Target, a sulfotransferase family protein from Actinomadura (possibly a single domain): MNGLARSGTSTLIKRLLNGLQADFPGWSIARECSGRWVAKRCGWGALYGQSAAELRNRLDRFTGSEDAR

Starting antibody Fv: VH: QVQLQQSGPELEKPGASVKISCKASGYTSTRAAYNWVKQSHGKSLEWIGLITSSGAFISYNQKFRGKATLTVDKSSSTAYMDLLSLTSEDSAVYFCARKDLKDDEGEYWGSGTPVTVSS VL: DIELTQSPAIMSASPGEKVTMTCSASSSVEHVHWYQQKSGTSPKRWIYDTSKLASGVPGRFSGSGSGNSYSLTISSVEAEDDATYYCQQADQFPFTFGSGTKVEIK

Here is the predicted structure of the unmutated complex.
Amino acid sequence: MNGLARSGTSTLIKRLLNGLQADFPGWSIARECSGRWVAKRCGWGALYGQSAAELRNRLDRFTGSEDAR
Amino acid sequence: QVQLQQSGPELEKPGASVKISCKASGYTSTRAAYNWVKQSHGKSLEWIGLITSSGAFISYNQKFRGKATLTVDKSSSTAYMDLLSLTSEDSAVYFCARKDLKDDEGEYWGSGTPVTVSS
Amino acid sequence: DIELTQSPAIMSASPGEKVTMTCSASSSVEHVHWYQQKSGTSPKRWIYDTSKLASGVPGRFSGSGSGNSYSLTISSVEAEDDATYYCQQADQFPFTFGSGTKVEIK
Repeated sequence: MNGLARSGTSTLIKRLLNGLQADFPGWSIARECSGRWVAKRCGWGALYGQSAAELRNRLDRFTGSEDAR
Repeated sequence: QVQLQQSGPELEKPGASVKISCKASGYTSTRAAYNWVKQSHGKSLEWIGLITSSGAFISYNQKFRGKATLTVDKSSSTAYMDLLSLTSEDSAVYFCARKDLKDDEGEYWGSGTPVTVSS
Repeated sequence: DIELTQSPAIMSASPGEKVTMTCSASSSVEHVHWYQQKSGTSPKRWIYDTSKLASGVPGRFSGSGSGNSYSLTISSVEAEDDATYYCQQADQFPFTFGSGTKVEIK
């Protein structure tokens, strides 16, 4: 379900994807060919961001990561 | 198990507002979301929106923007929906449904709140 | 918005019969979920993630499908299966429901 990086920046994108995936294991994280970042979780819709940071912010708000201790 | 208690039936005039409550009791976590669903005449189901139990994330069906406002009281595990500027088209049964991110807590529905708008 | 079209709208069955109902999505989805609603009650999640039975759902129920086409099957209907069944997609906002299949057991 993961998107594909198109450029020689694939190492940075891979690191960012791995970081998001590690922090949000219930979500399928990908970067679309358009450059849009997406997180999907079955039954919970899809969240979008124009950057990894924006997507992370939405994931934090959605999952209540501060409350998930 | 989680139980959802919704506020009772409402009879209102056109132009009025109503606030429907949905109180969760039993074991509950802060990692959940409340979905609100409209059912007209006991037939079609329309998703109104979702608010997380923390209140930090809200998603509305565009059809209900300006009609419905979703809020939560985190300390009492109660979700609210305000319906504004009521018309006869708002007459329906309104359900809340709570789903926890933990797999073993499942999905729980309230019994519904009938709203009748009369002229 | 992803539109879900259910068929048939109404069906009748005798106890012991196999029944199948369908849910067609206007665009591809990864999963469809099914809800059972009996007259005068709230919907209950019945089948989730296309084929997983919710807790307490009898084994005579099954779900299948992919992409745009999904189905719910009752292998041998019983009187208690008299209800309306709704499909739902929750892949993307807004979540949407089908218009329902009413199953009448004679």

The site comprises strand residues Lys40, Arg41 and Trp44 to Tyr48, the loop at Cys42 and Gly43, a helix bearing Arg58, Arg61, Phe62 and Thr63, and the loop that follows. Antibody residues carry the prefix H: (heavy) or L: (light) and are numbered sequentially along each chain; target residues have no prefix. All structures and outcomes here come from computational prediction, not from experiment.

In the starting design, our initial lead, both chains surround Trp44, CDR-H2 rests against the helix, and CDR-L3 makes backbone hydrogen bonds with Gly45 and Ala46.

## Round 1: H:A56Y + H:D100V

This pair is expected to give a weaker binder and is dropped. H:Tyr56 keeps the alanine's packing against Arg61 and adds a backbone hydrogen bond to it. H:Val100, like the aspartate, only grazes Trp44, while H:Leu50 gains contact with that ring. These contacts do not explain the loss.

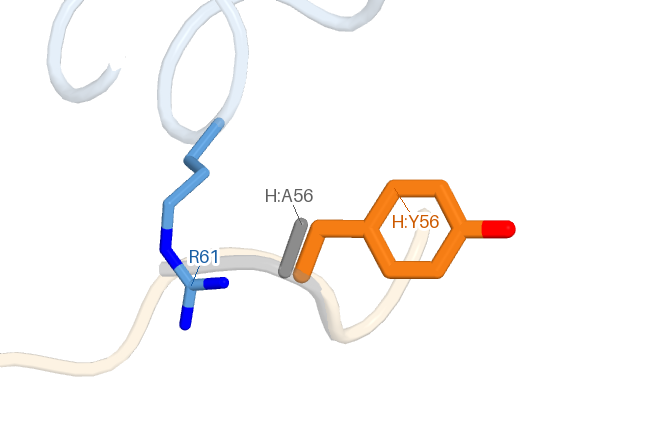
H:A56Y beside Arg61, with the old side chain gray, the new one orange and target residues blue. In every panel, a dashed line is a polar contact in that particular model; the text goes by what most predictions agree on, which may be fewer bonds.

## Round 2: L:D91S + L:F93D

A much weaker binder is expected, and the model cannot place it reliably. In the current lead, L:Asp91 bonds to Ala46 backbone to backbone and L:Phe93 lies against Gly45. Replacing that ring with a charge may be costly, although the two mutations cannot be separated.

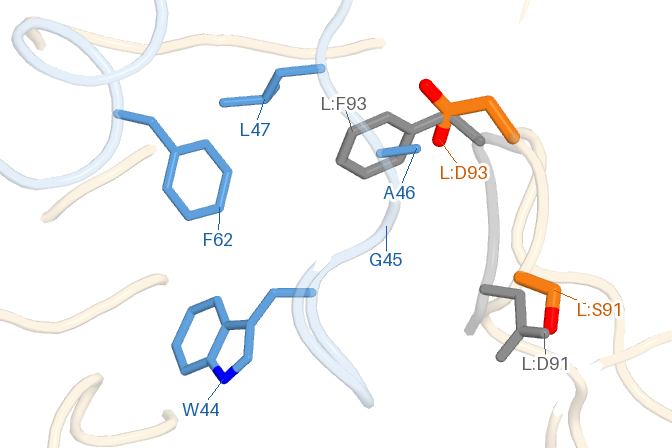
L:D91S + L:F93D laid onto the earlier pose, with Trp44, Gly45, Ala46, Leu47 and Phe62.

## Round 3: H:F57L + L:F93V

This variant is also expected to be a far weaker binder, with no dependable pose. H:Phe57 had spanned Leu47, Arg61 and Phe62, and L:Phe93 had covered Gly45. Both replacements are hydrophobic, suggesting that size or flatness matters at one position or both.

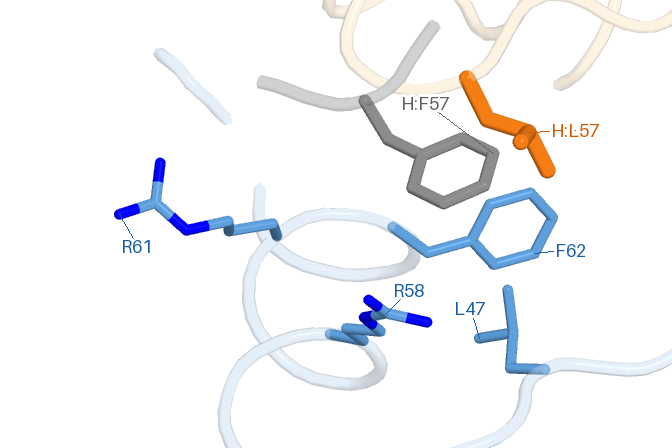
H:F57L with Leu47, Arg58, Arg61 and Phe62.

## Round 4: L:D49S + L:A90Y

The prediction is a much weaker binder whose placement is uncertain. L:Asp49 originally touches Cys42, while L:Ala90 sits against Gly43 and bonds to the Gly45 backbone. Tyrosine may be too bulky for so close an approach, but the serine could also contribute.

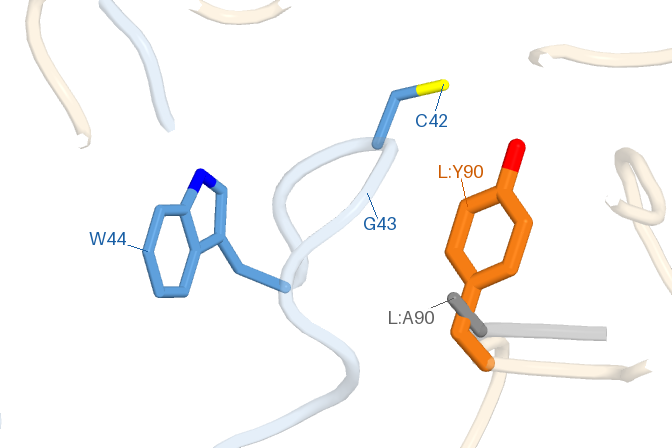
L:A90Y with Cys42, Gly43 and Trp44.

## Round 5: L:A90T + L:F95E

Again, a far weaker binder is expected and no reliable complex emerges. Threonine adds a branch where alanine meets Gly43, and glutamate puts a charge where L:Phe95 packed against Trp44 and Gly45. Either could disturb the fit.

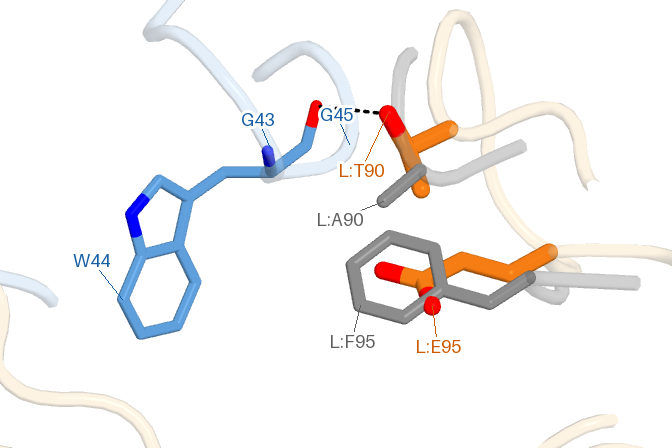
L:A90T + L:F95E with Gly43, Trp44 and Gly45.

## Round 6: H:L101M

This single mutation is expected to make a stronger binder, and it becomes the current lead. Methionine retains leucine's backbone hydrogen bond to Arg41 and its contacts with Trp44 and Thr63, but trades packing on Arg41 for Phe62. Its longer, flexible, nonpolar side chain probably reaches both aromatic rings more easily.

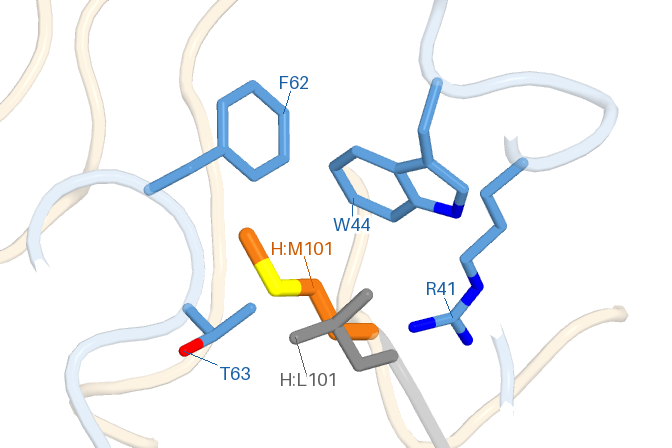
H:L101M with Arg41, Trp44, Phe62 and Thr63.

## Round 7: H:D100L + L:F93Y

The variant is expected to be a comparable binder and is not retained. L:Tyr93 still covers Gly45 and adds a hydrogen bond to the Trp44 backbone; H:Leu100 remains marginal to Trp44. Elsewhere, H:Leu50 gains contact with Trp44, but H:Phe57 loses Arg61 and H:Asp104 loses a salt bridge with Arg41. Gains and losses may cancel.

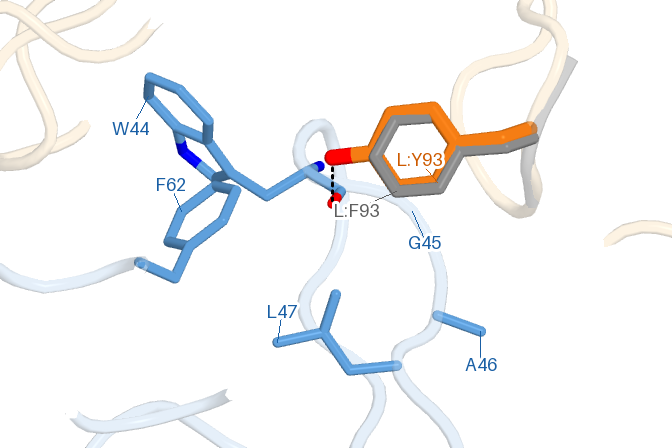
L:F93Y with Trp44, Gly45, Ala46, Leu47 and Phe62.

## Round 8: L:F93I

On its own, this mutation is expected to produce a much weaker binder, lacking a trustworthy pose. Gly45 has no side chain, so a flat ring can lie directly on its backbone, which branched isoleucine presumably cannot imitate. That reading fits the tolerance of tyrosine and could account for rounds 2 and 3.

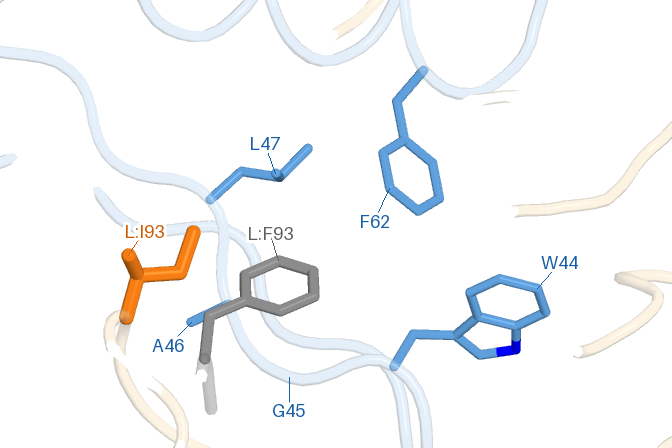
L:F93I with Trp44, Gly45, Ala46, Leu47 and Phe62.

## Round 9: L:D49E

An equivalent binder is expected, so the current lead stands. The longer glutamate packs against Cys42, which the aspartate only brushes in this lead, but the extra contact appears to count for little.

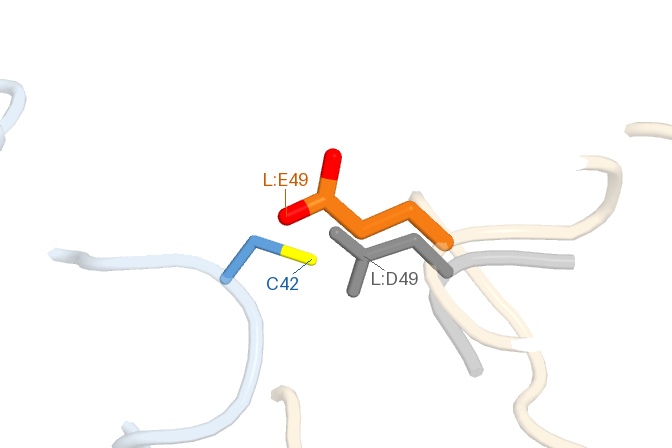
L:D49E beside Cys42.

## Round 10: H:M101D + L:F93A

This combination is expected to be a far weaker binder, and its pose is unresolved. Aspartate brings a charge to where methionine nestled among Trp44, Phe62 and Thr63, and alanine removes the ring over Gly45. Since losing that ring may suffice, the aspartate's own cost is unknown.

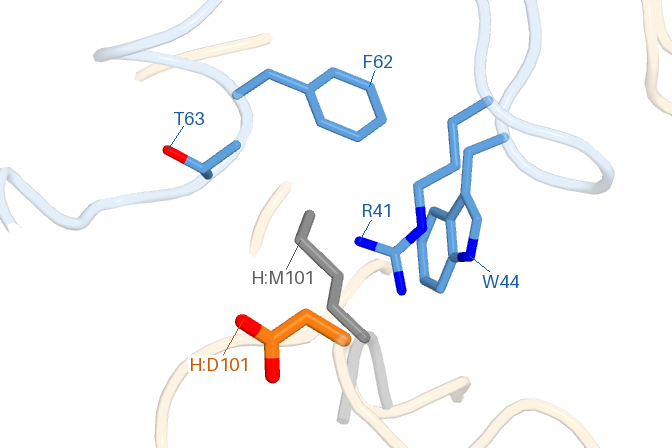
H:M101D laid onto the earlier pose, with Arg41, Trp44, Phe62 and Thr63.

## Round 11: H:D100E + L:Q92E

A stronger binder is expected, and both mutations enter the current lead. Whereas L:Gln92 merely skimmed Gly45 and Ala46, L:Glu92 forms a salt bridge with Lys40 and a hydrogen bond to Tyr48. H:Glu100 stays peripheral to Trp44, and L:Asp49 gains packing on Cys42.

The improvement comes despite the loss of three contacts: H:Phe57 with Arg61, H:Asp104 with Arg41, and L:Ala90 with the Trp44 backbone. The new polar pairings are a plausible cause, though neither mutation is tested alone.

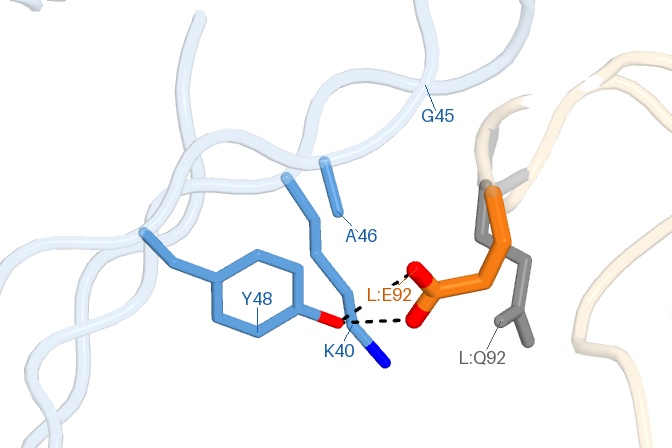
L:Q92E with Lys40, Gly45, Ala46 and Tyr48.

## Round 12: H:S54A + L:F93Y

The result is expected to be a similar binder, leaving the current lead in place. H:Ala54 gives up the serine's faint contacts with Arg61 and Ser65. L:Tyr93 again covers Gly45 and bonds to the Trp44 backbone, supporting the inference that the ring matters more than the hydroxyl.

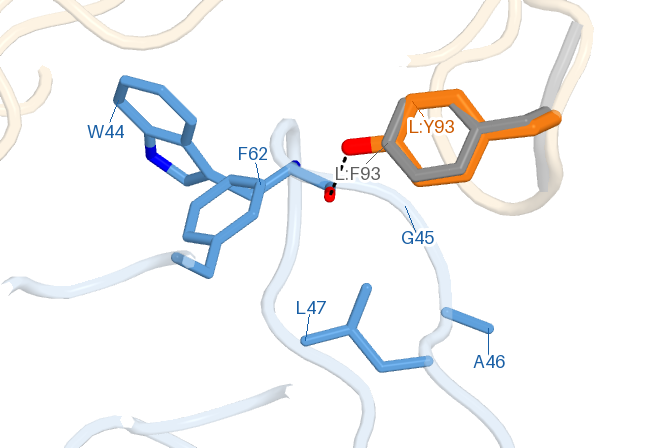
L:F93Y with Trp44, Gly45, Ala46, Leu47 and Phe62.

## Round 13: H:T30A + L:D91E

Neither a stronger nor a weaker binder is expected, and the pair is set aside. H:Ala30 loses the threonine's light touch on Ser65, Glu66 and Asp67. L:Glu91 preserves the bond to Ala46, which runs between backbones and needs no particular side chain. L:Ala90 gains backbone bonds with Gly43 and Trp44, while L:Asp49 loses its packing on Cys42.

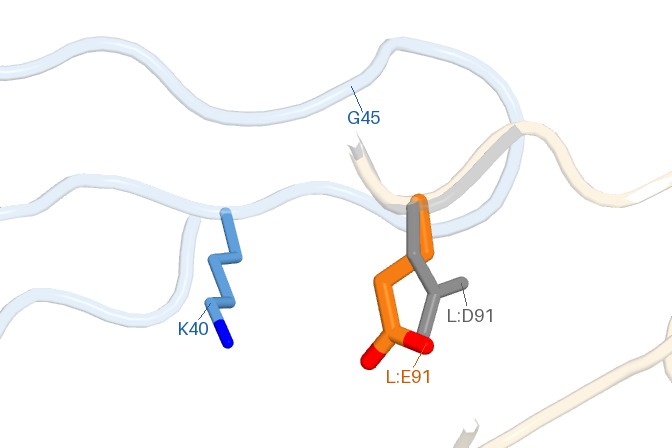
L:D91E with Lys40 and Gly45.

## Round 14: H:F57Y + H:K102D

This variant is expected to be a stronger binder and takes over as the current lead. H:Tyr57 keeps the phenylalanine's contacts with Leu47 and Phe62 and recovers Arg61. H:Lys102 had grazed Arg41; the aspartate makes no lasting contact, but may relieve repulsion by removing that positive charge.

Elsewhere, H:Thr30 packs against Glu66 and framework residue H:Lys74 bonds to its backbone, although H:Arg31 now lies close to the like-charged Arg41. The gain cannot be assigned to either mutation alone.

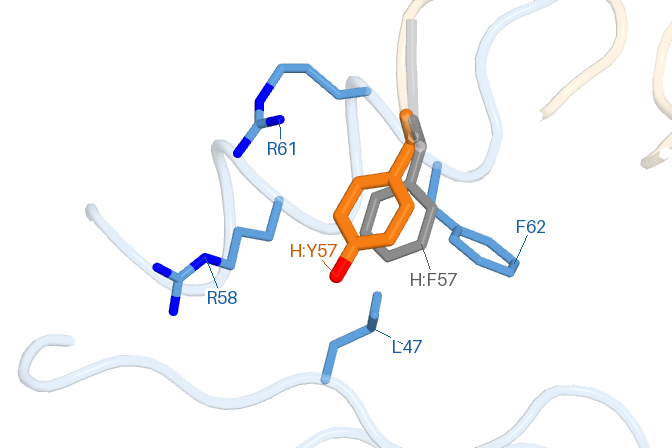
H:F57Y with Leu47, Arg58, Arg61 and Phe62.

## Round 15: H:L50I + L:D49E

A binder of much the same strength is expected, and the pair is not adopted. H:Ile50 adds a glancing contact with Trp44 to the leucine's slight one with Phe62, and L:Glu49 again packs on Cys42. Against this, contacts lapse between H:Thr30 and Asp67, H:Ser54 and Glu66, and L:Ala90 and the Trp44 backbone.

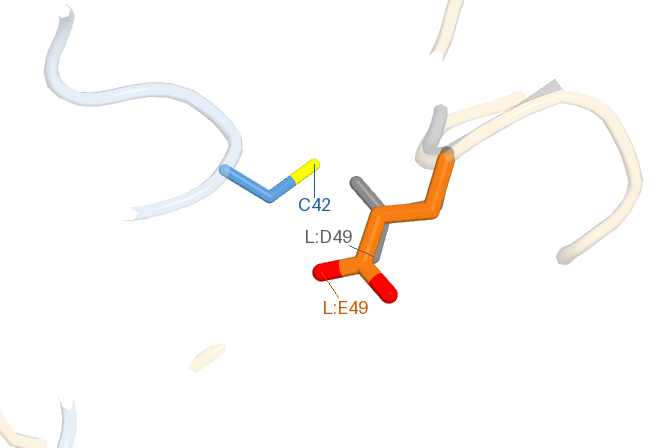
L:D49E beside Cys42.

## What the target wants from a binder

The best design is that of round 14, carrying H:F57Y + H:D100E + H:L101M + H:K102D + L:Q92E. It is expected to be a much stronger binder than the start, and its interface is modelled with confidence.

Final sequences: VH: QVQLQQSGPELEKPGASVKISCKASGYTSTRAAYNWVKQSHGKSLEWIGLITSSGAYISYNQKFRGKATLTVDKSSSTAYMDLLSLTSEDSAVYFCARKEMDDDEGEYWGSGTPVTVSS VL: DIELTQSPAIMSASPGEKVTMTCSASSSVEHVHWYQQKSGTSPKRWIYDTSKLASGVPGRFSGSGSGNSYSLTISSVEAEDDATYYCQQADEFPFTFGSGTKVEIK

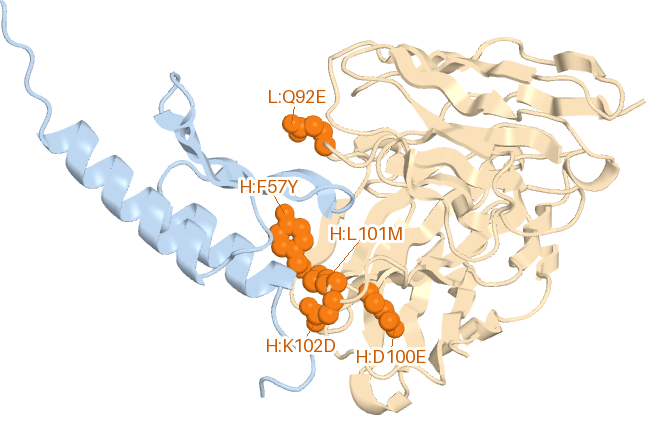
The final complex, with the target pale blue, the binder pale orange and side chains that differ from the start as orange spheres.

The predictions favor nonpolar cover for Trp44, Gly45 and Phe62. The clearest preferences are methionine over leucine at H:101 and an aromatic ring at L:93, either phenylalanine or tyrosine. Paired mutations suggest, less firmly, keeping rings at H:57 and L:95 and a small residue at L:90, where CDR-L3 bonds to the target's backbone.

Around this core, the favored design has acidic residues at L:92 and H:102. L:Glu92 retains its bond to Tyr48 in the final model, though not its salt bridge with Lys40. H:Thr30, H:Arg31, H:Ser53 and H:Lys74 supply hydrogen bonds along the stretch from Thr63 to Glu66. Conservative changes at L:49, L:91 and H:50 appear to make little difference.

The predictions argue most strongly against losing the ring at L:93. More tentatively, they disfavor bulk at L:90 and charge at L:95 or H:101. Extra contacts alone do not reliably yield a stronger predicted binder.